Interviewer: This site on the molybdopterin synthase catalytic subunit from Coprothermobacter mixes charged and greasy side chains across a helix and a neighbouring strand. A binder has to cover the greasy parts while compensating any charges it takes out of water.

The target is: MPTMEDTNMGSFIVFQGKVRNHSENGEVQAIEYSAYEELALSQLRKIVQETEEKYSVTVYAAHRIGRLNVGETALVVATLSSHRQEGFLATMEIIDRIKKEVPIWKKEILTDGRAVWL

The starting nanobody is: QVQLQESGGGLVQPGSSLRLSCAASGFTFSSSGMHWVRQAPGKGPEWVSSISASWIFINYATSVKGRFSISRDNPSKTLYLQMNSLRPEDSAVYYCAANEYVPNMLVARPFAYRGQGTQVTVSS

Predicted complex (target, then binder):
Amino acid sequence: MPTMEDTNMGSFIVFQGKVRNHSENGEVQAIEYSAYEELALSQLRKIVQETEEKYSVTVYAAHRIGRLNVGETALVVATLSSHRQEGFLATMEIIDRIKKEVPIWKKEILTDGRAVWL
Amino acid sequence: QVQLQESGGGLVQPGSSLRLSCAASGFTFSSSGMHWVRQAPGKGPEWVSSISASWIFINYATSVKGRFSISRDNPSKTLYLQMNSLRPEDSAVYYCAANEYVPNMLVARPFAYRGQGTQVTVSS
């Protein structure tokens, strides 16, 4: 987990998106994340850069690719800001934009053996 | 150990061109996204341009688009910035920077690696 050490800042917010043990498809064993890595990284950096400018915040974002078991962390977003309001706004916006705009695909591996693309 | 060394800066008149180079070692250059960042005295760092390893994704800051061109030579581990139609506001120390490559992870964070920089001064 990244640590922010800029003493001019009064807010450090961390979001972790984790693999849950269930979904609308049943009991989940794992999720397999895949991406066209160059495009996905370009989009992720663009979202971060635009959000940093908009809110005057510093952002770290990381998304895992590959197979993740239940309880593992798929996404971390950390935001450092002078005050908490812009930190929360920036964090929410980044998470929403990542889910909407970054081409990362998810395949659920269910405990009954099925694999379901999301 | 990651090493980045910028060169090619200088003092030029407005309207001139310069070509910056960045020699890289200590990481897998051919798999890393590369960037140029500049910093003028008394100002914060400003992102200038980025290029992906395969050249498919190239981006520029609005202030330089159409005037600057980023390129790379993966065999020689060298990043370039061609700067045309230089303006006084382009005066800055220019740094190259690299993404940290982490297997099976997409990471967007402040750059951990950059060189010592090369000074570009555009004055009449």
């Amino acid at each position: 987990m990244p640590t922010m050490e800029d003493t001019n800042m009064g807010s450090f917010i961390v979001f972790q998106g984790k693999v849950r043990n269930h979904s609308e498809n049943g009991e989940v064993q794992a999720i397999e994340y895949s991406a066209y890595e160059e495009l996905a990284l370009s989009q992720l950096r663009k979202i971060v850069q635009e959000t940093e400018e908009k809110y005057s915040v510093t952002v770290y974002a990381a998304h895992r690719i590959g197979r993740l078991n239940v309880g593992e962390t798929a996404l971390v977003v950390a935001t450092l800001s002078s005050h908490r309001q812009e930190g929360f706004l920036a964090t929410m916006e980044i998470i929403d934009r990542i889910k909407k705009e970054v081409p990362i695909w998810k395949k659920e591996i269910l405990t009954d053996g099925r694999a379901v693309w999301l | 150990q990651v090493q980045l060394q910028e060169s090619g800066g200088g003092l030029v008149q407005p309207g001139s061109s310069l070509r910056l180079s960045c020699a890289a070692s200590g990481f897998t250059f051919s798999s890393s996204g590369m960037h140029w960042v500049r910093q003028a005295p008394g100002k914060g760092p400003e992102w200038v341009s980025s290029i992906s390893a395969s050249w498919i994704f190239i981006n520029y800051a609005t202030s330089v688009k159409g005037r600057f061109s980023i390129s790379r030579d993966n065999p020689s581990k060298t990043l370039y910035l061609q700067m045309n139609s230089l303006r006084p506001e382009d005066s800055a120390v220019y740094y190259c920077a690299a993404n940290e490559y982490v297997p099976n992870m997409l990471v967007a964070r402040p750059f951990a690696y950059r060189g010592q920089g090369t000074q570009v001064t555009v004055s009449s």

How is each edit judged?

Designer: Every structure and outcome here comes from a prediction, with no laboratory measurement. Numbering runs sequentially along each chain, without an antibody scheme.

Interviewer: Would F57T be a step backward for this binder?

Designer: No, a predicted step forward, and it becomes the running best. In CDR2, Phe57 lies against target Tyr36, Glu38, Leu39 and Ser42, whereas threonine keeps only Ser42. New contacts elsewhere may compensate: binder Ile56, Asn99 and Leu106 reach target Tyr36, Leu41 and Ala40, respectively.

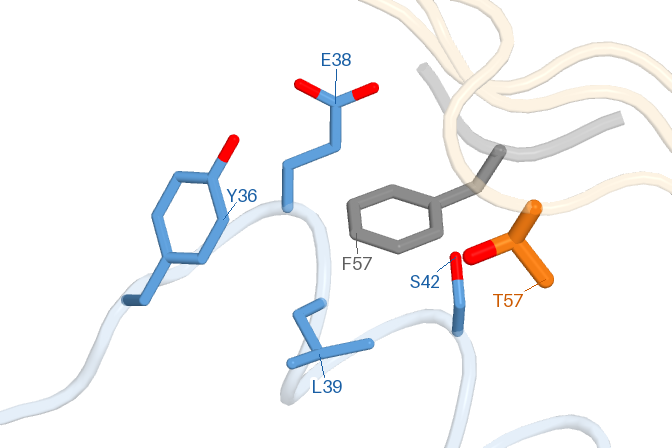
F57T, with the old side chain gray, the new one orange, and target Tyr36, Glu38, Leu39 and Ser42 blue. Only one of the repeated predictions is pictured each time, with dashes for its possible hydrogen bonds; the description keeps to bonds found in a majority of the models.

Interviewer: Is the A53N variant predicted to be the better binder?

Designer: No, predicted worse. Binder Ala53 hydrogen-bonds through its backbone to target Glu38. Asparagine merely rests against that glutamate, and binder Ser54 loses its backbone bond too, suggesting that the larger side chain disturbs the loop.

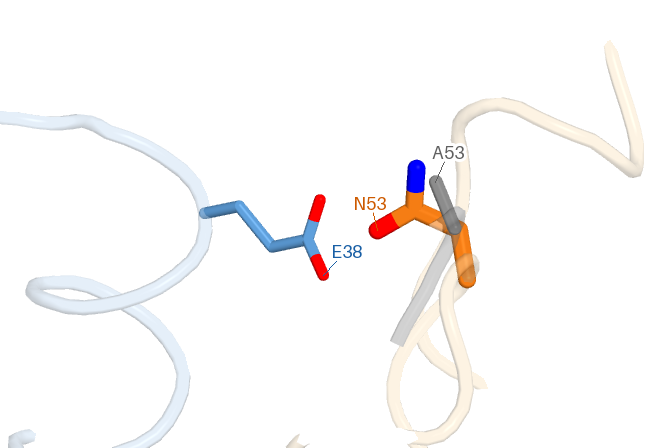
A53N beside target Glu38.

Interviewer: How do M105T, A108I and P110H alter recognition of the target?

Designer: Predicted recognition worsens sharply. Originally, these CDR3 residues line the target strand, with binder Ala108 bonded backbone to backbone with target Ala61. The variant has no reliable pose. Crowding is plausible, but no single edit can be blamed.

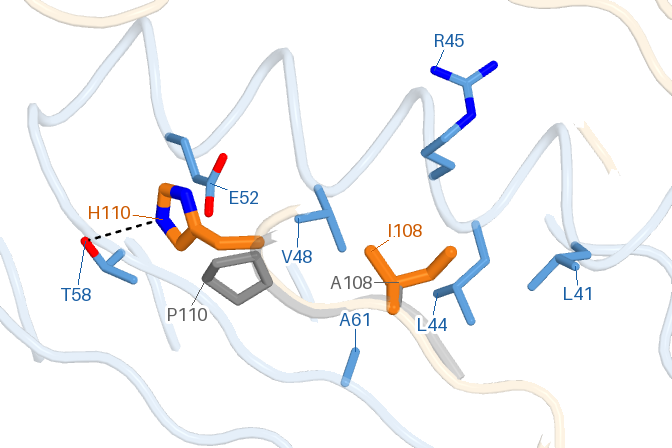
A108I and P110H near target Leu44, Arg45, Thr58 and Ala61.

Interviewer: Would you expect S52N, S54Y and F111L to loosen the binder's hold?

Designer: Yes, the modelled hold loosens greatly. Both binder serines hydrogen-bond to target Glu38, while binder Phe111 lies against target Arg45. Losing the small hydroxyl side chains may matter, though the variant cannot be placed with confidence.

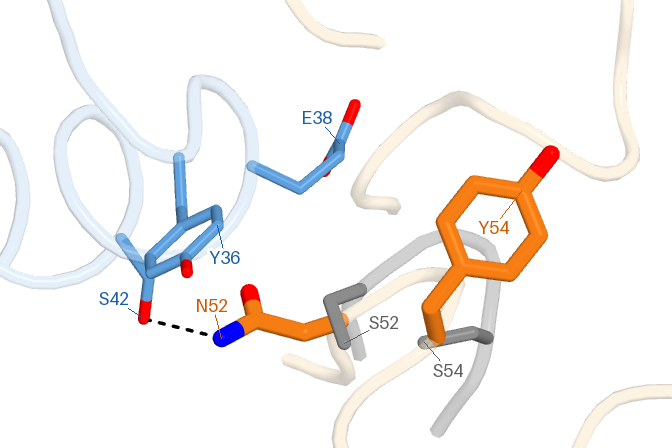
S52N and S54Y near target Tyr36, Glu38 and Ser42.

Interviewer: Is L106I with R109L and F111Q an improvement or a regression?

Designer: A large predicted regression. Binder Leu106 nestles among target Glu37, Ala40, Leu41, Ile65 and Ile104, and its backbone pairs with target His63. Binder Arg109 and Phe111 both engage target Arg45. The new arrangement is too uncertain to show which change hurts.

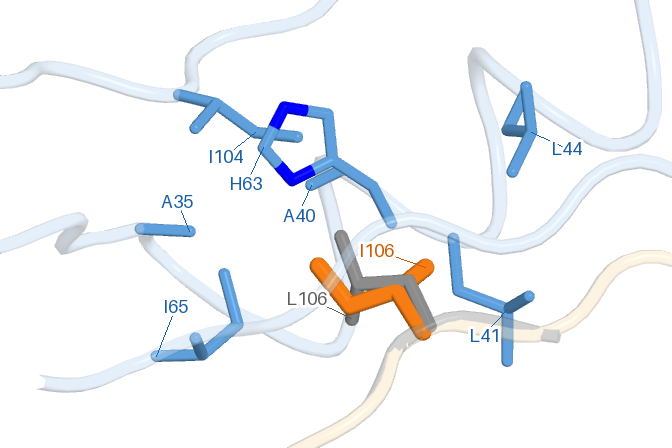
L106I among target Ala40, Leu41, His63, Ile65 and Ile104.

Interviewer: Would S54A, R109T and F111Y be a step backward?

Designer: Yes, predicted binding worsens greatly. Binder Ala54 keeps the backbone bond to target Glu38 but lacks serine's hydroxyl bond, and binder Tyr111 loses steady contact with target Arg45. Those losses seem likelier causes than binder Thr109, which preserves the arginine's contacts.

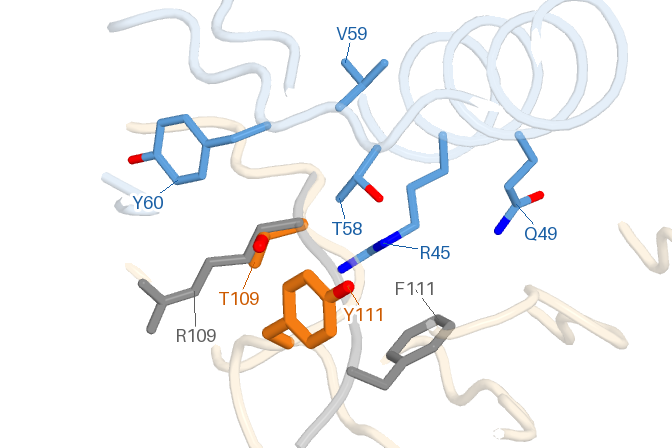
R109T and F111Y near target Arg45, Gln49 and Tyr60.

Interviewer: Do S52T, T57V and N99V give the better binder?

Designer: No, predicted far worse, with no dependable pose. Binder Ser52, Thr57 and Asn99 meet target Glu38, Ser42 and Leu41, respectively. The edits add branching or remove polar groups, either of which might suit this helix poorly.

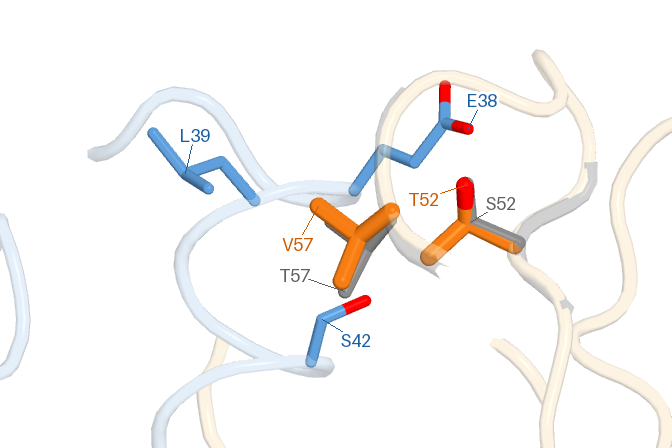
T57V and S52T, overlaid on the earlier pose, near target Glu38, Leu39 and Ser42.

Interviewer: How does N99D alter recognition?

Designer: Predicted recognition improves, so the edit joins F57T in the running best. In CDR3, Asp99 keeps asparagine's contact with target Leu41 and adds a salt bridge to target Arg45. The gain probably comes from supplying an opposite charge with almost no change in shape.

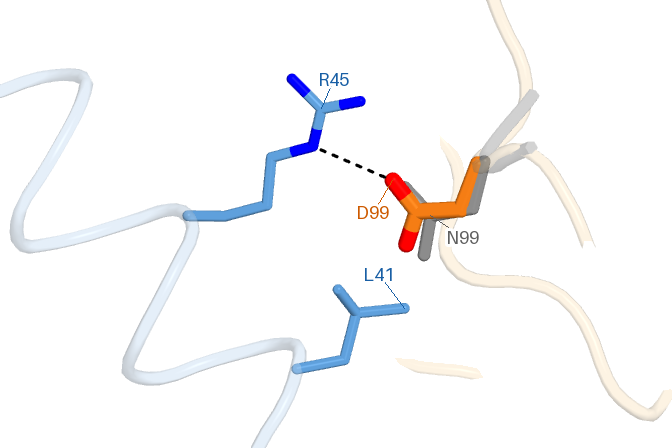
N99D beside target Leu41 and Arg45.

Interviewer: Would you expect S54Y, N104S and F111V to loosen the hold?

Designer: Yes, greatly, in the prediction. Binder Ser104 retains asparagine's backbone pairing with target Ile65. However, binder Tyr54 loses the side-chain bond to target Glu38, and binder Val111 loses steady contact with target Arg45. Either loss could contribute.

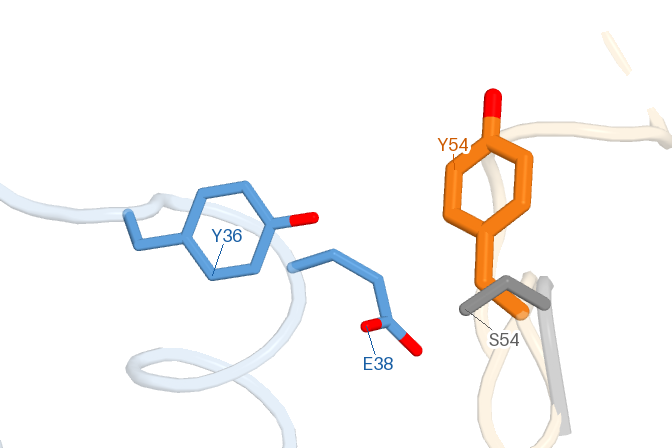
S54Y beside target Tyr36 and Glu38.

Interviewer: Is I56S an improvement or a regression over the running best?

Designer: A large predicted regression. Binder Ile56 covers target Tyr36, Glu38 and Leu39. Serine trades that cover for a hydrogen bond to Glu38, while binder Ser52 and Ala53 lose theirs. One new bond apparently cannot repay those losses in this loop.

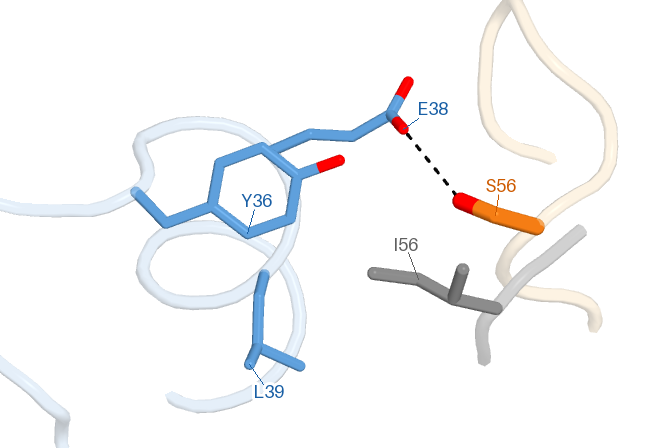
I56S near target Tyr36, Glu38 and Leu39.

Interviewer: Would T57S, N104R and L106D set the binder back?

Designer: Yes, computed binding falls steeply, and no trustworthy pose emerges. Binder Thr57 and Asn104 normally hydrogen-bond to target Ser42 and Ile65. Burying a charge in binder Leu106's largely greasy pocket, beside target Glu37, looks costly, but this trial does not isolate it.

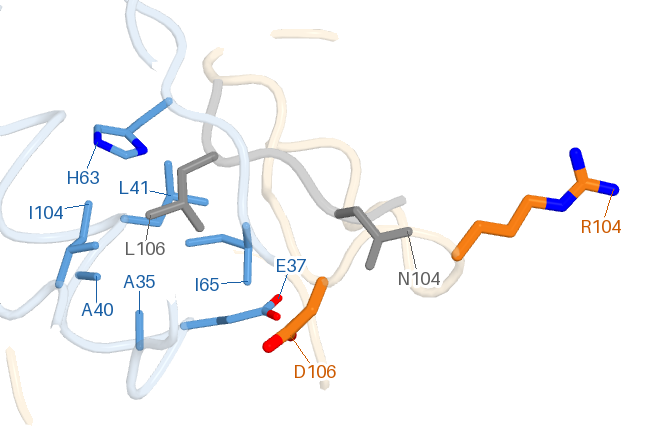
L106D and N104R, overlaid on the earlier pose, near target Glu37, His63 and Ile65.

Interviewer: Is F111K predicted to bind better?

Designer: No, predicted worse. Lysine finds no steady partner where the ring lay against target Arg45, and binder His35 loses that arginine too. A flat, nonpolar ring probably suits this spot better than another positive charge.

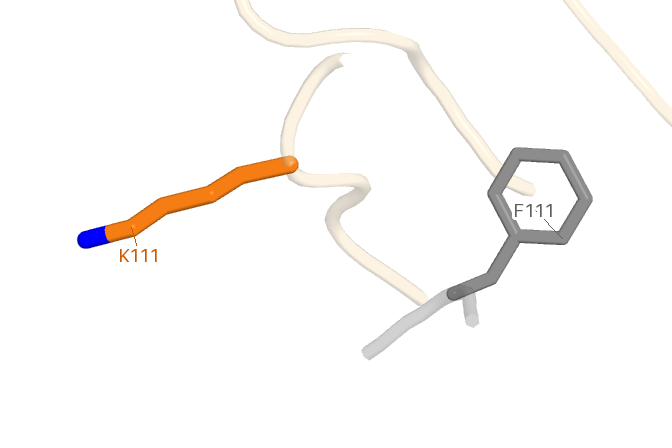
F111K, with the old binder overlaid on the new pose and no target residue close enough to draw.

Interviewer: How does T57F alter recognition now?

Designer: Predicted recognition is about unchanged, so threonine stays. Phenylalanine gives up the hydrogen bond to target Ser42 and covers target Tyr36, Glu38 and Leu39, while binder Ile56 loses the first two. The trade may roughly cancel, and threonine's earlier advantage seems to depend on context.

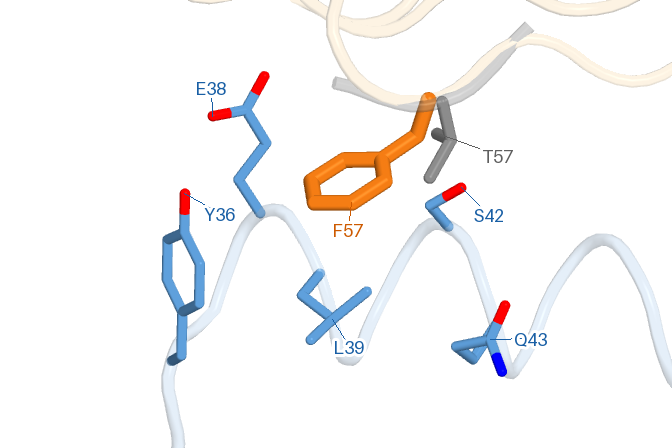
T57F near target Tyr36, Glu38, Leu39 and Ser42.

Interviewer: Would you expect L106S to loosen the hold?

Designer: Yes, the predicted hold is far weaker, and the pose becomes uncertain. This edit isolates binder Leu106. Small, polar serine presumably cannot fill the space between target Ala40, Leu41, Ile65 and Ile104.

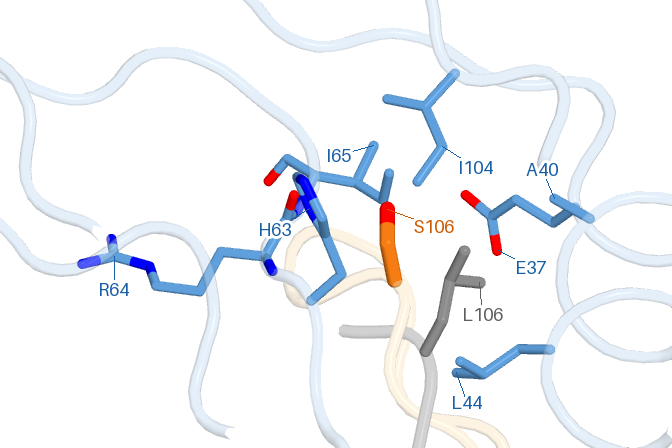
L106S, overlaid on the earlier pose, among target Ala40, Ile65 and Ile104.

Interviewer: Are S52F, A53G and P110L an improvement or a regression?

Designer: A large predicted regression. Binder Phe52 and Leu110 gain packing along the target helix, whereas the proline only grazed the strand. But binder positions 52 and 53 stop hydrogen-bonding to target Glu38, suggesting that extra packing is a poor substitute here.

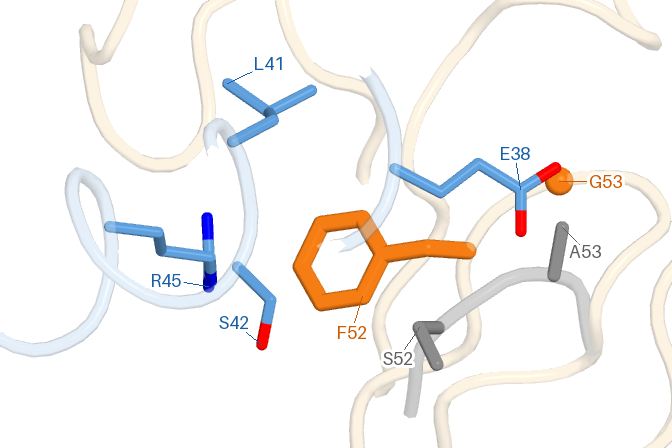
S52F and A53G near target Glu38, Leu41, Ser42 and Arg45.

Interviewer: Would N59W, D99V and L106Y be a step backward?

Designer: Yes, a long one in predicted binding. Binder Asn59 only brushes target Lys46, but valine removes the charge paired with target Arg45, and tyrosine may overfill the leucine's pocket. Without a reliable pose, these remain possibilities.

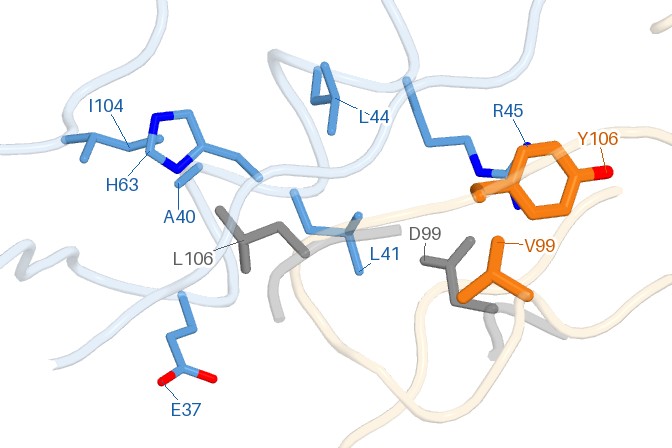
L106Y and D99V, overlaid on the earlier pose, near target Leu41, Arg45 and Ile104.

Interviewer: Do W55G, I56S and T57F give the better binder?

Designer: Yes, predicted far better, and all three are kept. Binder Phe57 takes over target Tyr36, Glu38 and Leu39 from Ile56, and binder Asn59 replaces Thr57 in bonding to target Ser42. Binder Gly55, like the tryptophan, only skims target Glu38, as does binder Ser56. Alone, I56S is very harmful and T57F neutral. Perhaps the ring makes isoleucine dispensable, or glycine relaxes the loop; the contacts don't explain so large a gain.

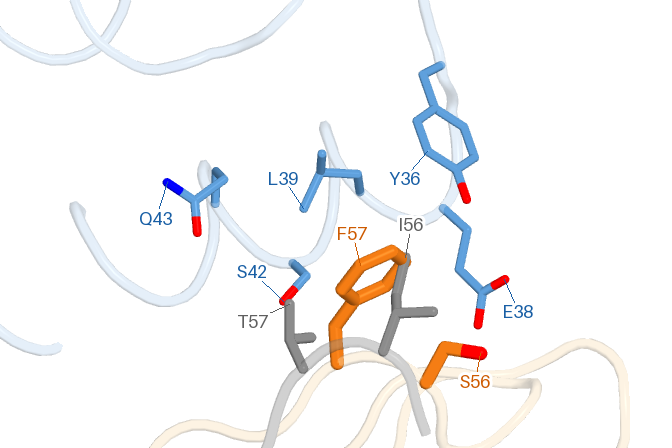
T57F and I56S near target Tyr36, Glu38, Leu39 and Ser42.

Interviewer: Which design ranks best overall?

Designer: That one, predicted to bind far better than the start. It differs by W55G, I56S and N99D, with position 57 back to phenylalanine.

Its sequence is: QVQLQESGGGLVQPGSSLRLSCAASGFTFSSSGMHWVRQAPGKGPEWVSSISASGSFINYATSVKGRFSISRDNPSKTLYLQMNSLRPEDSAVYYCAADEYVPNMLVARPFAYRGQGTQVTVSS

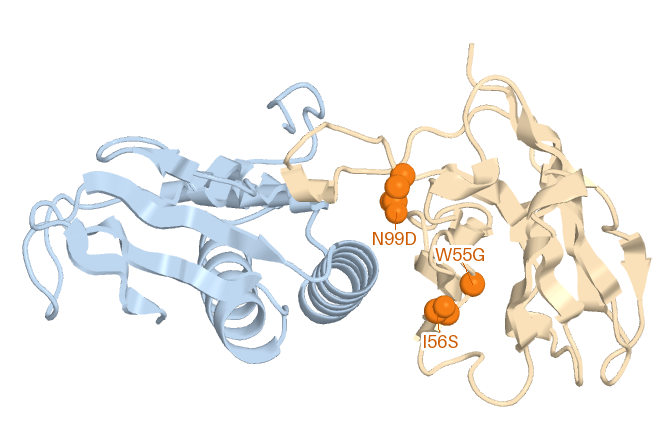
The final complex, target pale blue and binder pale orange, with side chains that differ from the start as orange spheres.

Interviewer: What does this target want from a binder?

Designer: The predictions favor a CDR3 whose backbone at 104, 106 and 108 pairs with target Ile65, His63 and Ala61, with leucine at 106 filling the greasy pocket. Around target Arg45, they favor aspartate at binder position 99 and phenylalanine at 111.

In CDR2, they favor small residues, Ser52, Ala53 and Ser54, offering hydrogen bonds to target Glu38. They also favor hydrophobic cover for target Tyr36 and Leu39, best supplied here by binder Phe57 alongside Gly55 and Ser56. They argue against bulk at binder positions 52 to 54, a small polar residue at 106, a positive charge at 111, and trimming Ile56 without replacing its cover.